# Reshaping a minibinder against a nuclear transport factor 2 family protein

The starting design is a 65-residue, three-helix minibinder that rests its first two helices against a mostly helical face of its target, a nuclear transport factor 2 family protein from Bacteroidota.

Target sequence: MMGLQTLYAQQKPEESKLEESLIALSKMKWKWMAEKDVASLDDLFHANAVFVHMGGTMNKEQEIGVIKSGRIEYKHAEIEETTVRFVDQTAIVLDKIRLTAIVGGKEVVNPFMVTEVYVFTDNRWKLASLSFTRLLGD

Starting design: MNEEELKEFLQKMKSLIKYAKKYNEDEEDFWLMAAYLIRLYVGEDLDDEEVRKILKEVIKILESQ

The predicted pose of the binder on its target:
């Protein structure tokens, strides 16, 4: 017997687990970027991944290259909020962060909304795109 | 899981624990990241009870080193 409260309260358990999995993966990605764990990042990034920075767009090899060399150091991403949306085999993750980075030898702190697009392929979630939108105000 | 994969798994778990302590990650965030790693290396189909059992064993192993 199904009541009205049951109808409103129910979420698919699989989507909740998938959402938690993507949130965890995004947090792990920021950790790996900070540690320069290029092996983990190489496994995570889709071959066709694209990275949109304020200064330009990079492919997978370029993004890993700047991390490995330290040209961009993602020292710490303070994650304030993460949301996940699923579109078929695609997950769109929005991270509201305060990022401490070293860029060209200079430390900067920026508030970003970061859009991360993951695709489910080969039984794995792979990062296909990451875009930084610098937040205005406060 | 072979010996090489087990070593890699334990190193990533140790790194995560060190990270969580350094940044005072709350228990929920630590749990989410730990569960992700455990399912990635041990089994995607593990339920939360099985994941918690494995996490307890990993912590015991790492604290005994």
């Amino acid at each position: 017997m199904m009541g009205l409260q049951t109808l409103y309260a129910q979420q698919k358990p699989e989507e909740s687990k998938l959402e938690e999995s993507l949130i965890a993966l995004s947090k792990m990605k920021w950790k790996w970027m900070a540690e320069k764990d290029v092996a983990s990042l190489d496994d995570l990034f889709h071959a066709n991944a694209v990275f949109v920075h304020m200064g330009g767009t990079m492919n997978k090899e370029q993004e890993i290259g700047v991390i490995k060399s330290g040209r961009i150091e993602y020292k710490h991403a303070e994650i304030e909020e993460t949301t996940v949306r699923f579109v078929d085999q695609t997950a769109i993750v929005l991270d509201k962060i305060r990022l401490t980075a070293i860029v060209g030898g200079k430390e900067v702190v920026n508030p970003f909304m970061v859009t991360e697009v993951y695709v489910f392929t080969d039984n794995r979630w792979k990062l296909a795109s990451l875009s930084f939108t610098r937040l205005l105000g406060d | 899981m072979n010996e090489e994969e087990l070593k890699e798994f334990l190193q990533k778990m140790k790194s995560l624990i060190k990270y969580a302590k350094k940044y005072n990650e709350d228990e929920e965030d630590f749990w989410l990241m730990a569960a992700y790693l455990i399912r990635l290396y041990v089994g995607e189909d593990l339920d939360d009870e099985e994941v918690r059992k494995i996490l307890k064993e990993v912590i015991k192993i790492l604290e005994s080193q």

On binder helix 1, Lys12 reaches target Asp37 and Ser40, Ser15 hydrogen-bonds to target Lys31 and Glu35, Leu16 and Tyr19 lie against target Lys31, and Tyr23 meets target His76. On helix 2, Asp29 forms a salt bridge with target Lys27, while Leu32, Met33, Tyr36 and Leu37 cover target Glu20, Ala24, Leu25, Lys27 and Met28. Binder Glu28 and Arg39 sit near like charges, target Glu20 and Lys17 respectively.

All structures here are computed models, and all binding effects are predicted from them, not measured. Every replacement is made in the binder, starting from the best design so far.

## Round 1

Are Asp29Glu and Glu57Ile predicted to weaken binding?

Prediction: Yes, so the starting design stays. Asp29 paired with target Lys27, while Glu57 on helix 3 had no steady partner. Glutamate keeps the charge but may be too long for the site. The variant cannot be placed reliably, and neither replacement can be blamed alone.

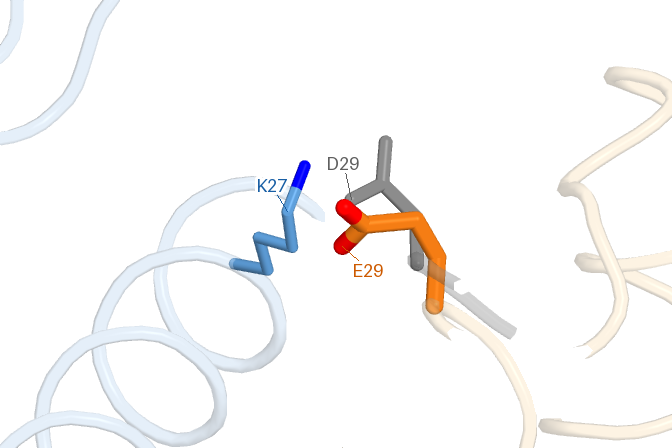
Asp29Glu beside target Lys27, with the old side chain gray, the new one orange and the target blue. Each close-up shows one of several predicted models, with close polar atoms joined by dashes; the text counts only contacts that most of the models share.

## Round 2

What's the likely effect of Tyr36Asn?

Prediction: Likely a large loss in binding, and the replacement is dropped. The tyrosine on helix 2 lay against target Ala24 and Leu25; with asparagine, the model finds no dependable arrangement. A small polar amide probably cannot cover this nonpolar patch as the broad ring does.

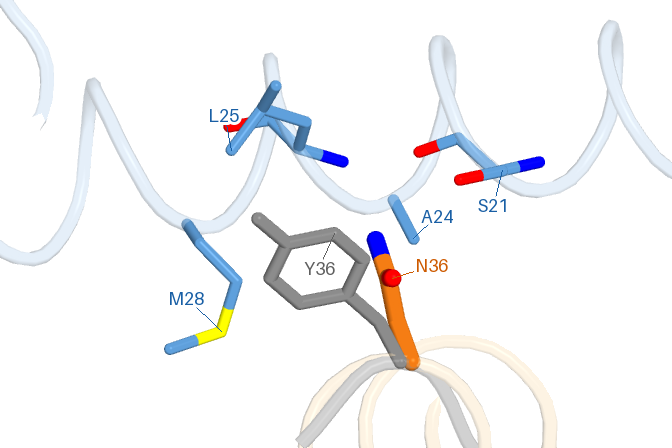
Tyr36Asn laid onto the earlier pose, with target Ser21, Ala24, Leu25 and Met28.

## Round 3

Relative to the best design so far, would Tyr23His and Leu40Lys be expected to raise or lower binding?

Prediction: Raise it, most likely, and both are kept. His23 preserves the contact with target His76 and adds a hydrogen bond, which its ring nitrogens allow. On helix 2, Leu40 grazed target Arg124, whereas Lys40 grazes the oppositely charged target Asp43. Binder Tyr36 also trades target Ala24 for Met28. Either replacement could account for the gain.

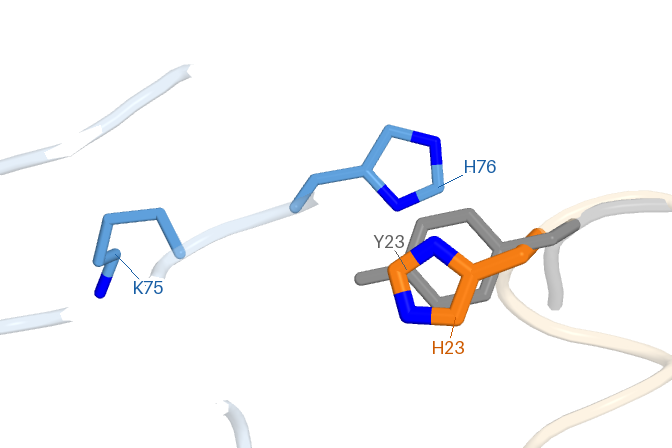
Tyr23His with target Lys75 and His76.

## Round 4

Is Ala35Gly expected to make this a weaker binder?

Prediction: No, a stronger one, and Gly35 is carried forward. Neither residue at this helix 2 position holds a target contact, but binder Met33 now also reaches target Lys31. Glycine usually destabilizes a helix, yet losing the methyl group may let this one settle differently.

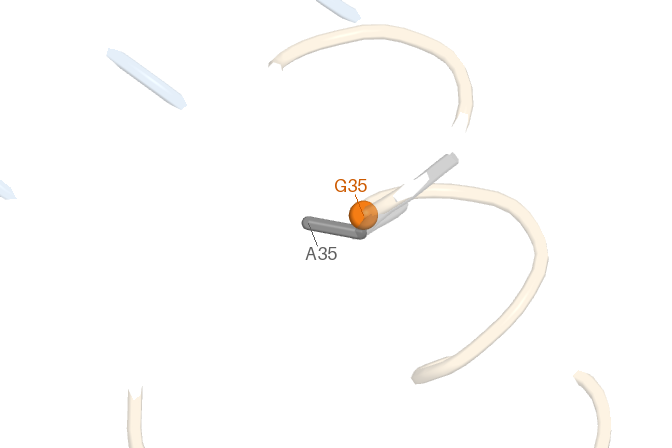
Ala35Gly, with no target residue close enough to draw.

## Round 5

What's the likely effect of Leu16Met, Asp29Lys and Leu37Arg together?

Prediction: Likely a large loss in binding, so none is kept. Leu16 touched target Lys31, Asp29 paired with target Lys27, and Leu37 lay against target Met28. The variant has no trustworthy placement. Plausibly, Lys29 repels the target lysine and Arg37 brings charge into a nonpolar contact, but the three effects cannot be separated.

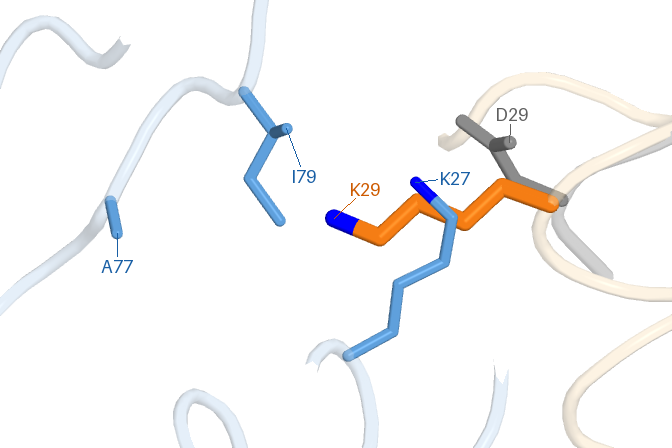
Asp29Lys laid onto the earlier pose, with target Lys27, Ala77 and Ile79.

## Round 6

Would Leu6Phe and Glu27Asp be expected to raise or lower binding?

Prediction: Lower it sharply, most likely, and both are discarded. Binder positions 6, on helix 1, and 27, on helix 2, have no steady target partner before or after, so contacts do not explain the loss. A bulkier ring or a poorer helix former might disturb the binder's own fold.

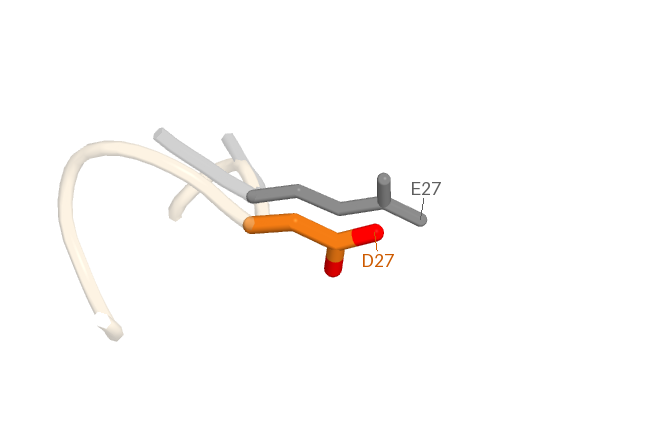
Glu27Asp, with no target residue in drawing range.

## Round 7

Are Asn2Ser and Glu63Ala predicted to weaken binding?

Prediction: No, binding is about unchanged, and neither is adopted. Position 2 in the binder's opening loop and position 63 on helix 3 make no lasting target contact in either form, which fits the neutral result.

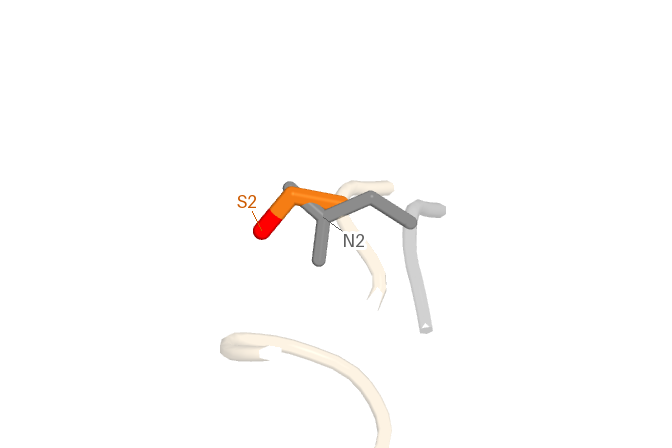
Asn2Ser, with no target residue near enough to show.

## Round 8

What's the likely effect of Asp26Ser?

Prediction: Likely a gain in binding, and Ser26 stays. Neither side chain engages the target from this loop between binder helices 1 and 2, so contacts offer no explanation. Removing one charge from a very acidic stretch may ease repulsion within the binder.

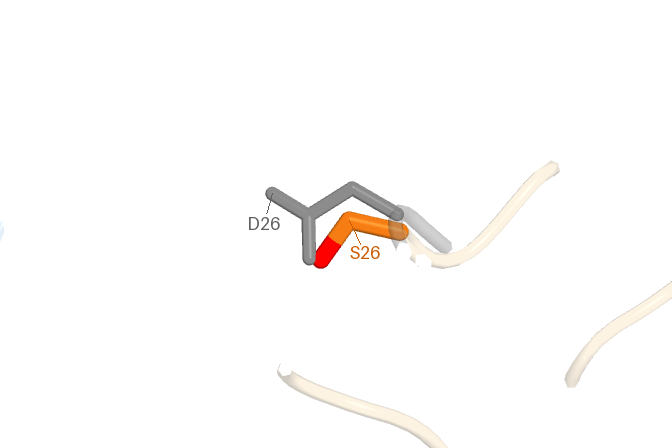
Asp26Ser, with no target residue close enough to draw.

## Round 9

Would Lys53Glu be expected to raise or lower binding?

Prediction: Neither; it would likely leave binding much the same, so Lys53 remains. The charge reverses, but this helix 3 position has no steady target partner with either side chain.

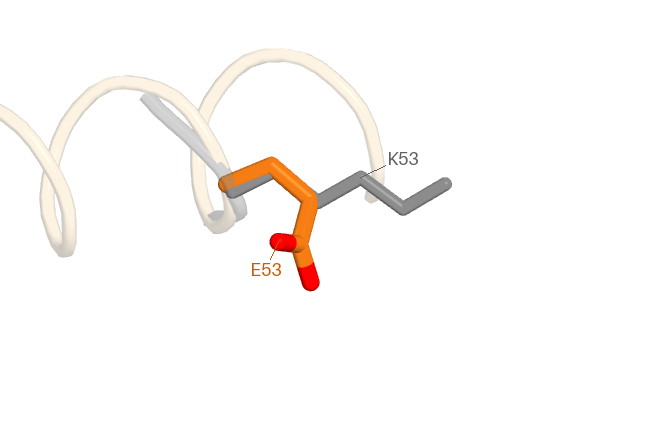
Lys53Glu, with no target residue in drawing range.

## Round 10

Are His23Tyr, Leu32Glu and Glu57Ile expected to make this a weaker binder?

Prediction: Yes, much weaker, and all are dropped. Leu32 lay against target Glu20 and Ala24; Glu32 gives up both for a salt bridge with target Lys27. Tyr23 still touches target His76 but hydrogen-bonds to the backbone of target Lys75 instead. Position 57 stays out of contact, and binder Lys12 gains a hydrogen bond to target Ser40. The new polar contacts may not repay the lost leucine packing, though no single cause is isolated.

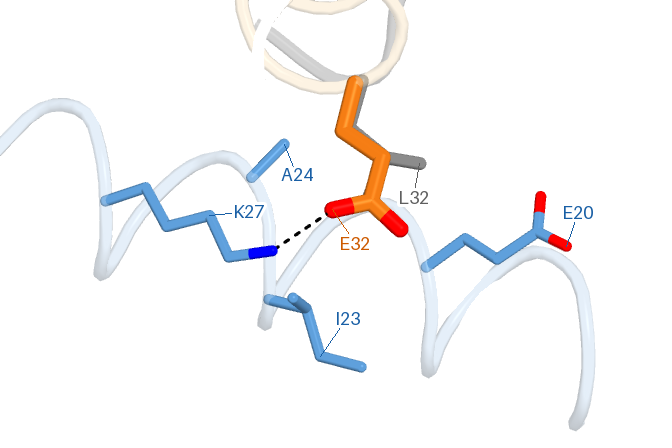
Leu32Glu with target Glu20, Ile23, Ala24 and Lys27.

## Round 11

What's the likely effect of Glu57Ala?

Prediction: Likely no real change, so Glu57 remains. Neither residue holds a target contact from helix 3. Elsewhere, binder Lys12 gains a hydrogen bond to target Ser40 and binder Lys40 a salt bridge with target Asp43, suggesting that these links add little.

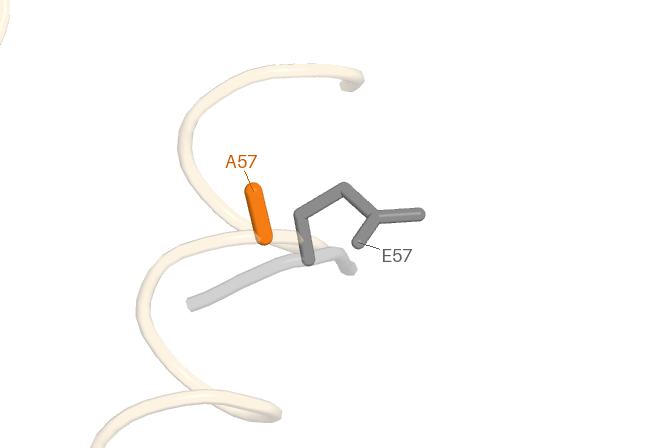
Glu57Ala, with no target residue near enough to show.

## Round 12

Relative to the best design so far, would Tyr36His be expected to raise or lower binding?

Prediction: Lower it greatly, most likely, so Tyr36 stays. Tyrosine presses against target Leu25, Met28 and Trp32, while histidine only brushes these and Ala24. Binder Leu32 also loses target Ala24. The Lys12 and Lys40 links of round 11 appear again without rescuing the design. As with asparagine, a smaller, more polar side chain seems unable to fill this hydrophobic site.

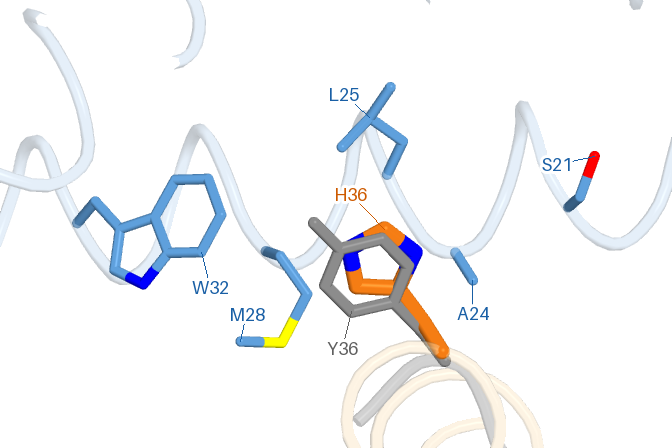
Tyr36His with target Ser21, Ala24, Leu25, Met28 and Trp32.

## Round 13

Are Lys18Arg and Val58Ala predicted to weaken binding?

Prediction: No, binding is essentially unchanged, and the pair is set aside. Arg18 preserves a positive charge on helix 1, and Ala58 trims a side chain on helix 3. Neither position engages the target before or after.

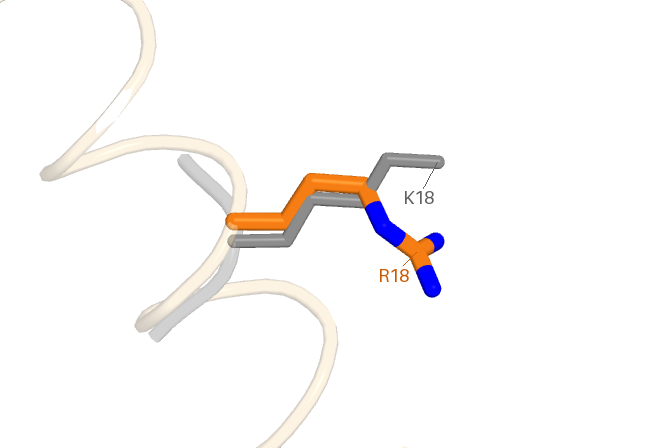
Lys18Arg, with no target residue close enough to draw.

## Round 14

What's the likely effect of Lys18Arg, Glu25Thr and Trp31Phe?

Prediction: Likely a gain in binding, and all three are kept. In the binder's loop, Glu25 grazed target His76, whereas Thr25 has no steady partner. Binder positions 18 and 31, the latter on helix 2, remain out of contact. Binder Asp48 comes near the like-charged target Glu20, which should not help, so the contacts leave this gain unexplained.

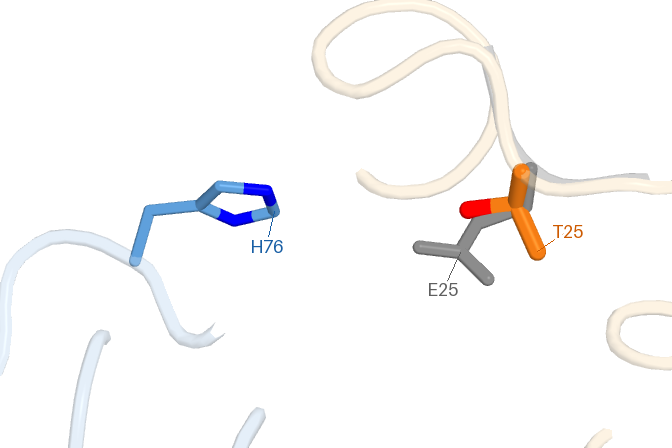
Glu25Thr with target His76.

## Round 15

Would Thr25Ile and Asp29Glu be expected to raise or lower binding?

Prediction: Lower it a great deal, most likely, and neither is kept. Position 25 still has no partner, and Glu29 retains the salt bridge with target Lys27, but the binder shifts. Its Met33 gains target Ala24 and its Lys40 pairs with target Asp43, while Leu16 loses target Lys31 and His23 loses target His76 entirely. The longer acid may preserve its bridge at the expense of helix 1. That would fit round 1, although Asp29Glu has a companion replacement both times.

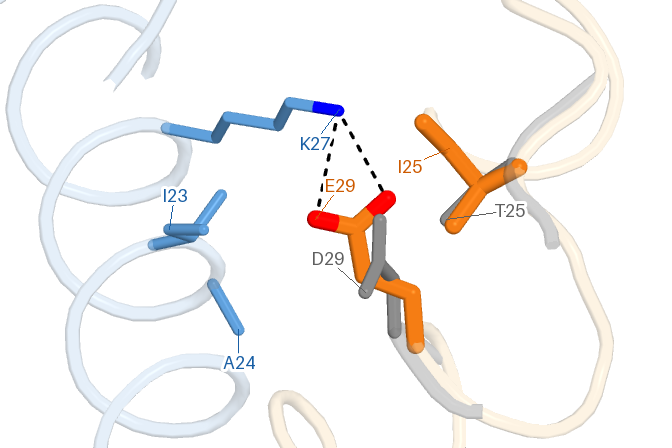
Asp29Glu and Thr25Ile, with the old binder laid onto the new pose beside target Ile23, Ala24 and Lys27.

## Round 16

Is Lys21Arg expected to make this a weaker binder?

Prediction: No, binding stays about the same, and Lys21 remains. One long, positive side chain replaces another on helix 1, and neither makes a lasting contact with the target.

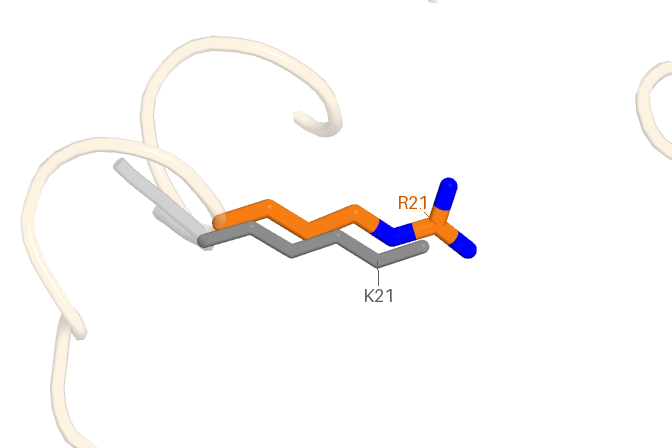
Lys21Arg, with no target residue in drawing range.

## Round 17

What's the likely effect of Ser15Lys, Leu16Trp and His23Gln?

Prediction: Likely a large loss in binding, so all are discarded. Ser15 hydrogen-bonded to target Lys31, Leu16 lay against that same lysine, and His23 held target His76. The variant cannot be positioned with confidence. Repulsion from Lys15, crowding by Trp16 and loss of the histidine ring are all possible causes.

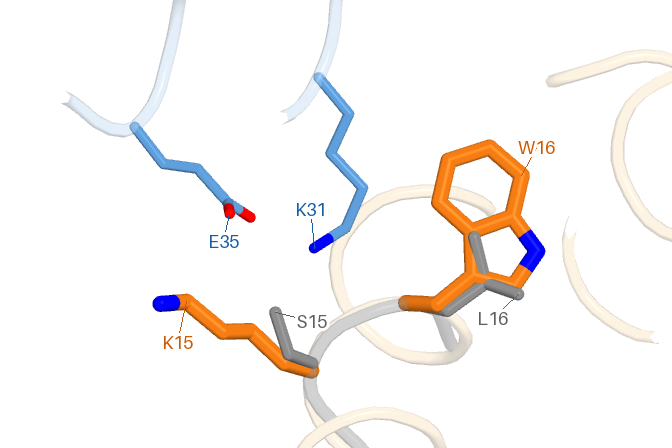
Leu16Trp and Ser15Lys laid onto the earlier pose, with target Lys31 and Glu35.

## Round 18

Would Asn24Lys and Val58Ala be expected to raise or lower binding?

Prediction: Raise it, most likely, and both are carried forward. Neither loop position 24 nor helix 3 position 58 engages the target before or after, so contacts do not account for the gain. Val58Ala was part of a neutral pair in round 13, which hints at Lys24 without isolating it.

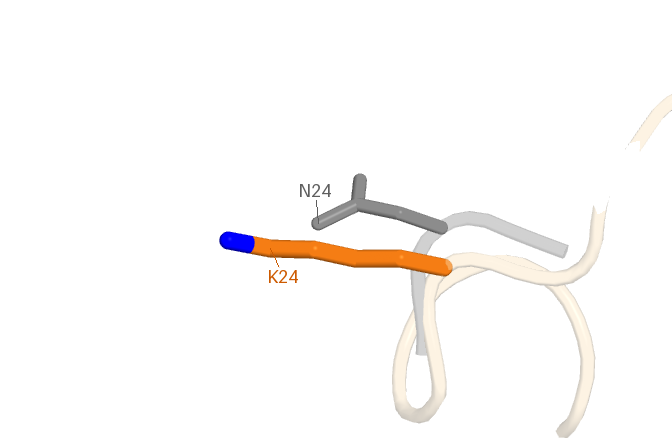
Asn24Lys, with no target residue near enough to show.

## Round 19

Are Leu32Thr and Lys40Ile predicted to weaken binding?

Prediction: Yes, by a wide margin, and both are dropped. Thr32 keeps leucine's contact with target Ala24 but no longer reaches target Glu20. Ile40 loses lysine's light touch on target Asp43, and a salt bridge between binder Asp48 and target Lys17 disappears. Reduced packing at position 32 would fit round 10 too, though either replacement may contribute.

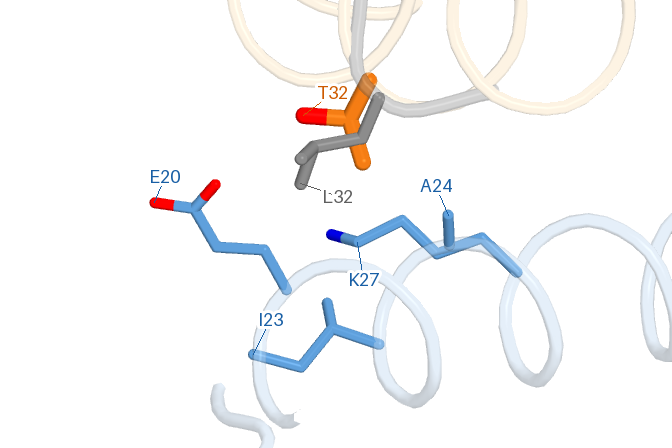
Leu32Thr with target Glu20, Ile23, Ala24 and Lys27.

## The resulting design

The best design overall comes from round 18 and carries Lys18Arg, Tyr23His, Asn24Lys, Glu25Thr, Asp26Ser, Trp31Phe, Ala35Gly, Leu40Lys and Val58Ala. It is predicted to bind far better than the starting design, with a confidently modelled interface.

Final design: MNEEELKEFLQKMKSLIRYAKKHKTSEEDFFLMAGYLIRKYVGEDLDDEEVRKILKEAIKILESQ

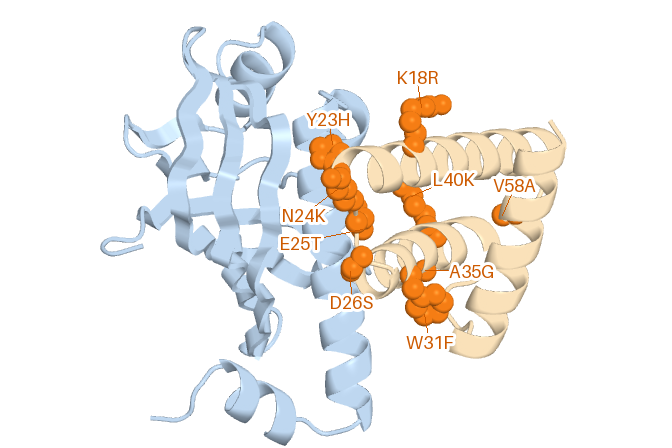
The final complex, with the target pale blue, the binder pale orange and side chains that differ from the start as orange spheres.

## What this target wants from a binder

The predictions favor a hydrophobic face on binder helix 2: Leu32 against target Glu20 and Ala24, Met33 across target Lys27, Met28 and Lys31, Tyr36 over target Leu25, Met28 and Trp32, and Leu37 on target Met28. The evidence is clearest for the large aromatic ring at position 36. Beside this face, they favor a short acid, Asp29, paired with target Lys27.

On helix 1, the favored arrangement surrounds target Lys31 with a small hydrogen-bonding Ser15 and the nonpolar surfaces of Leu16 and Tyr19, while His23 touches and hydrogen-bonds to target His76. From helix 3, Asp48 pairs with target Lys17, despite lying near target Glu20.

The predictions argue against smaller polar residues at binder position 36. Less directly, since these came in combinations, they disfavor a longer or positive residue at 29, a polar one at 32, charge at 37, and added bulk or positive charge facing target Lys31. Positions without target contacts also deserve care: several predicted gains involve the loop at binder positions 24 to 26, while one large predicted loss comes entirely from outside the interface.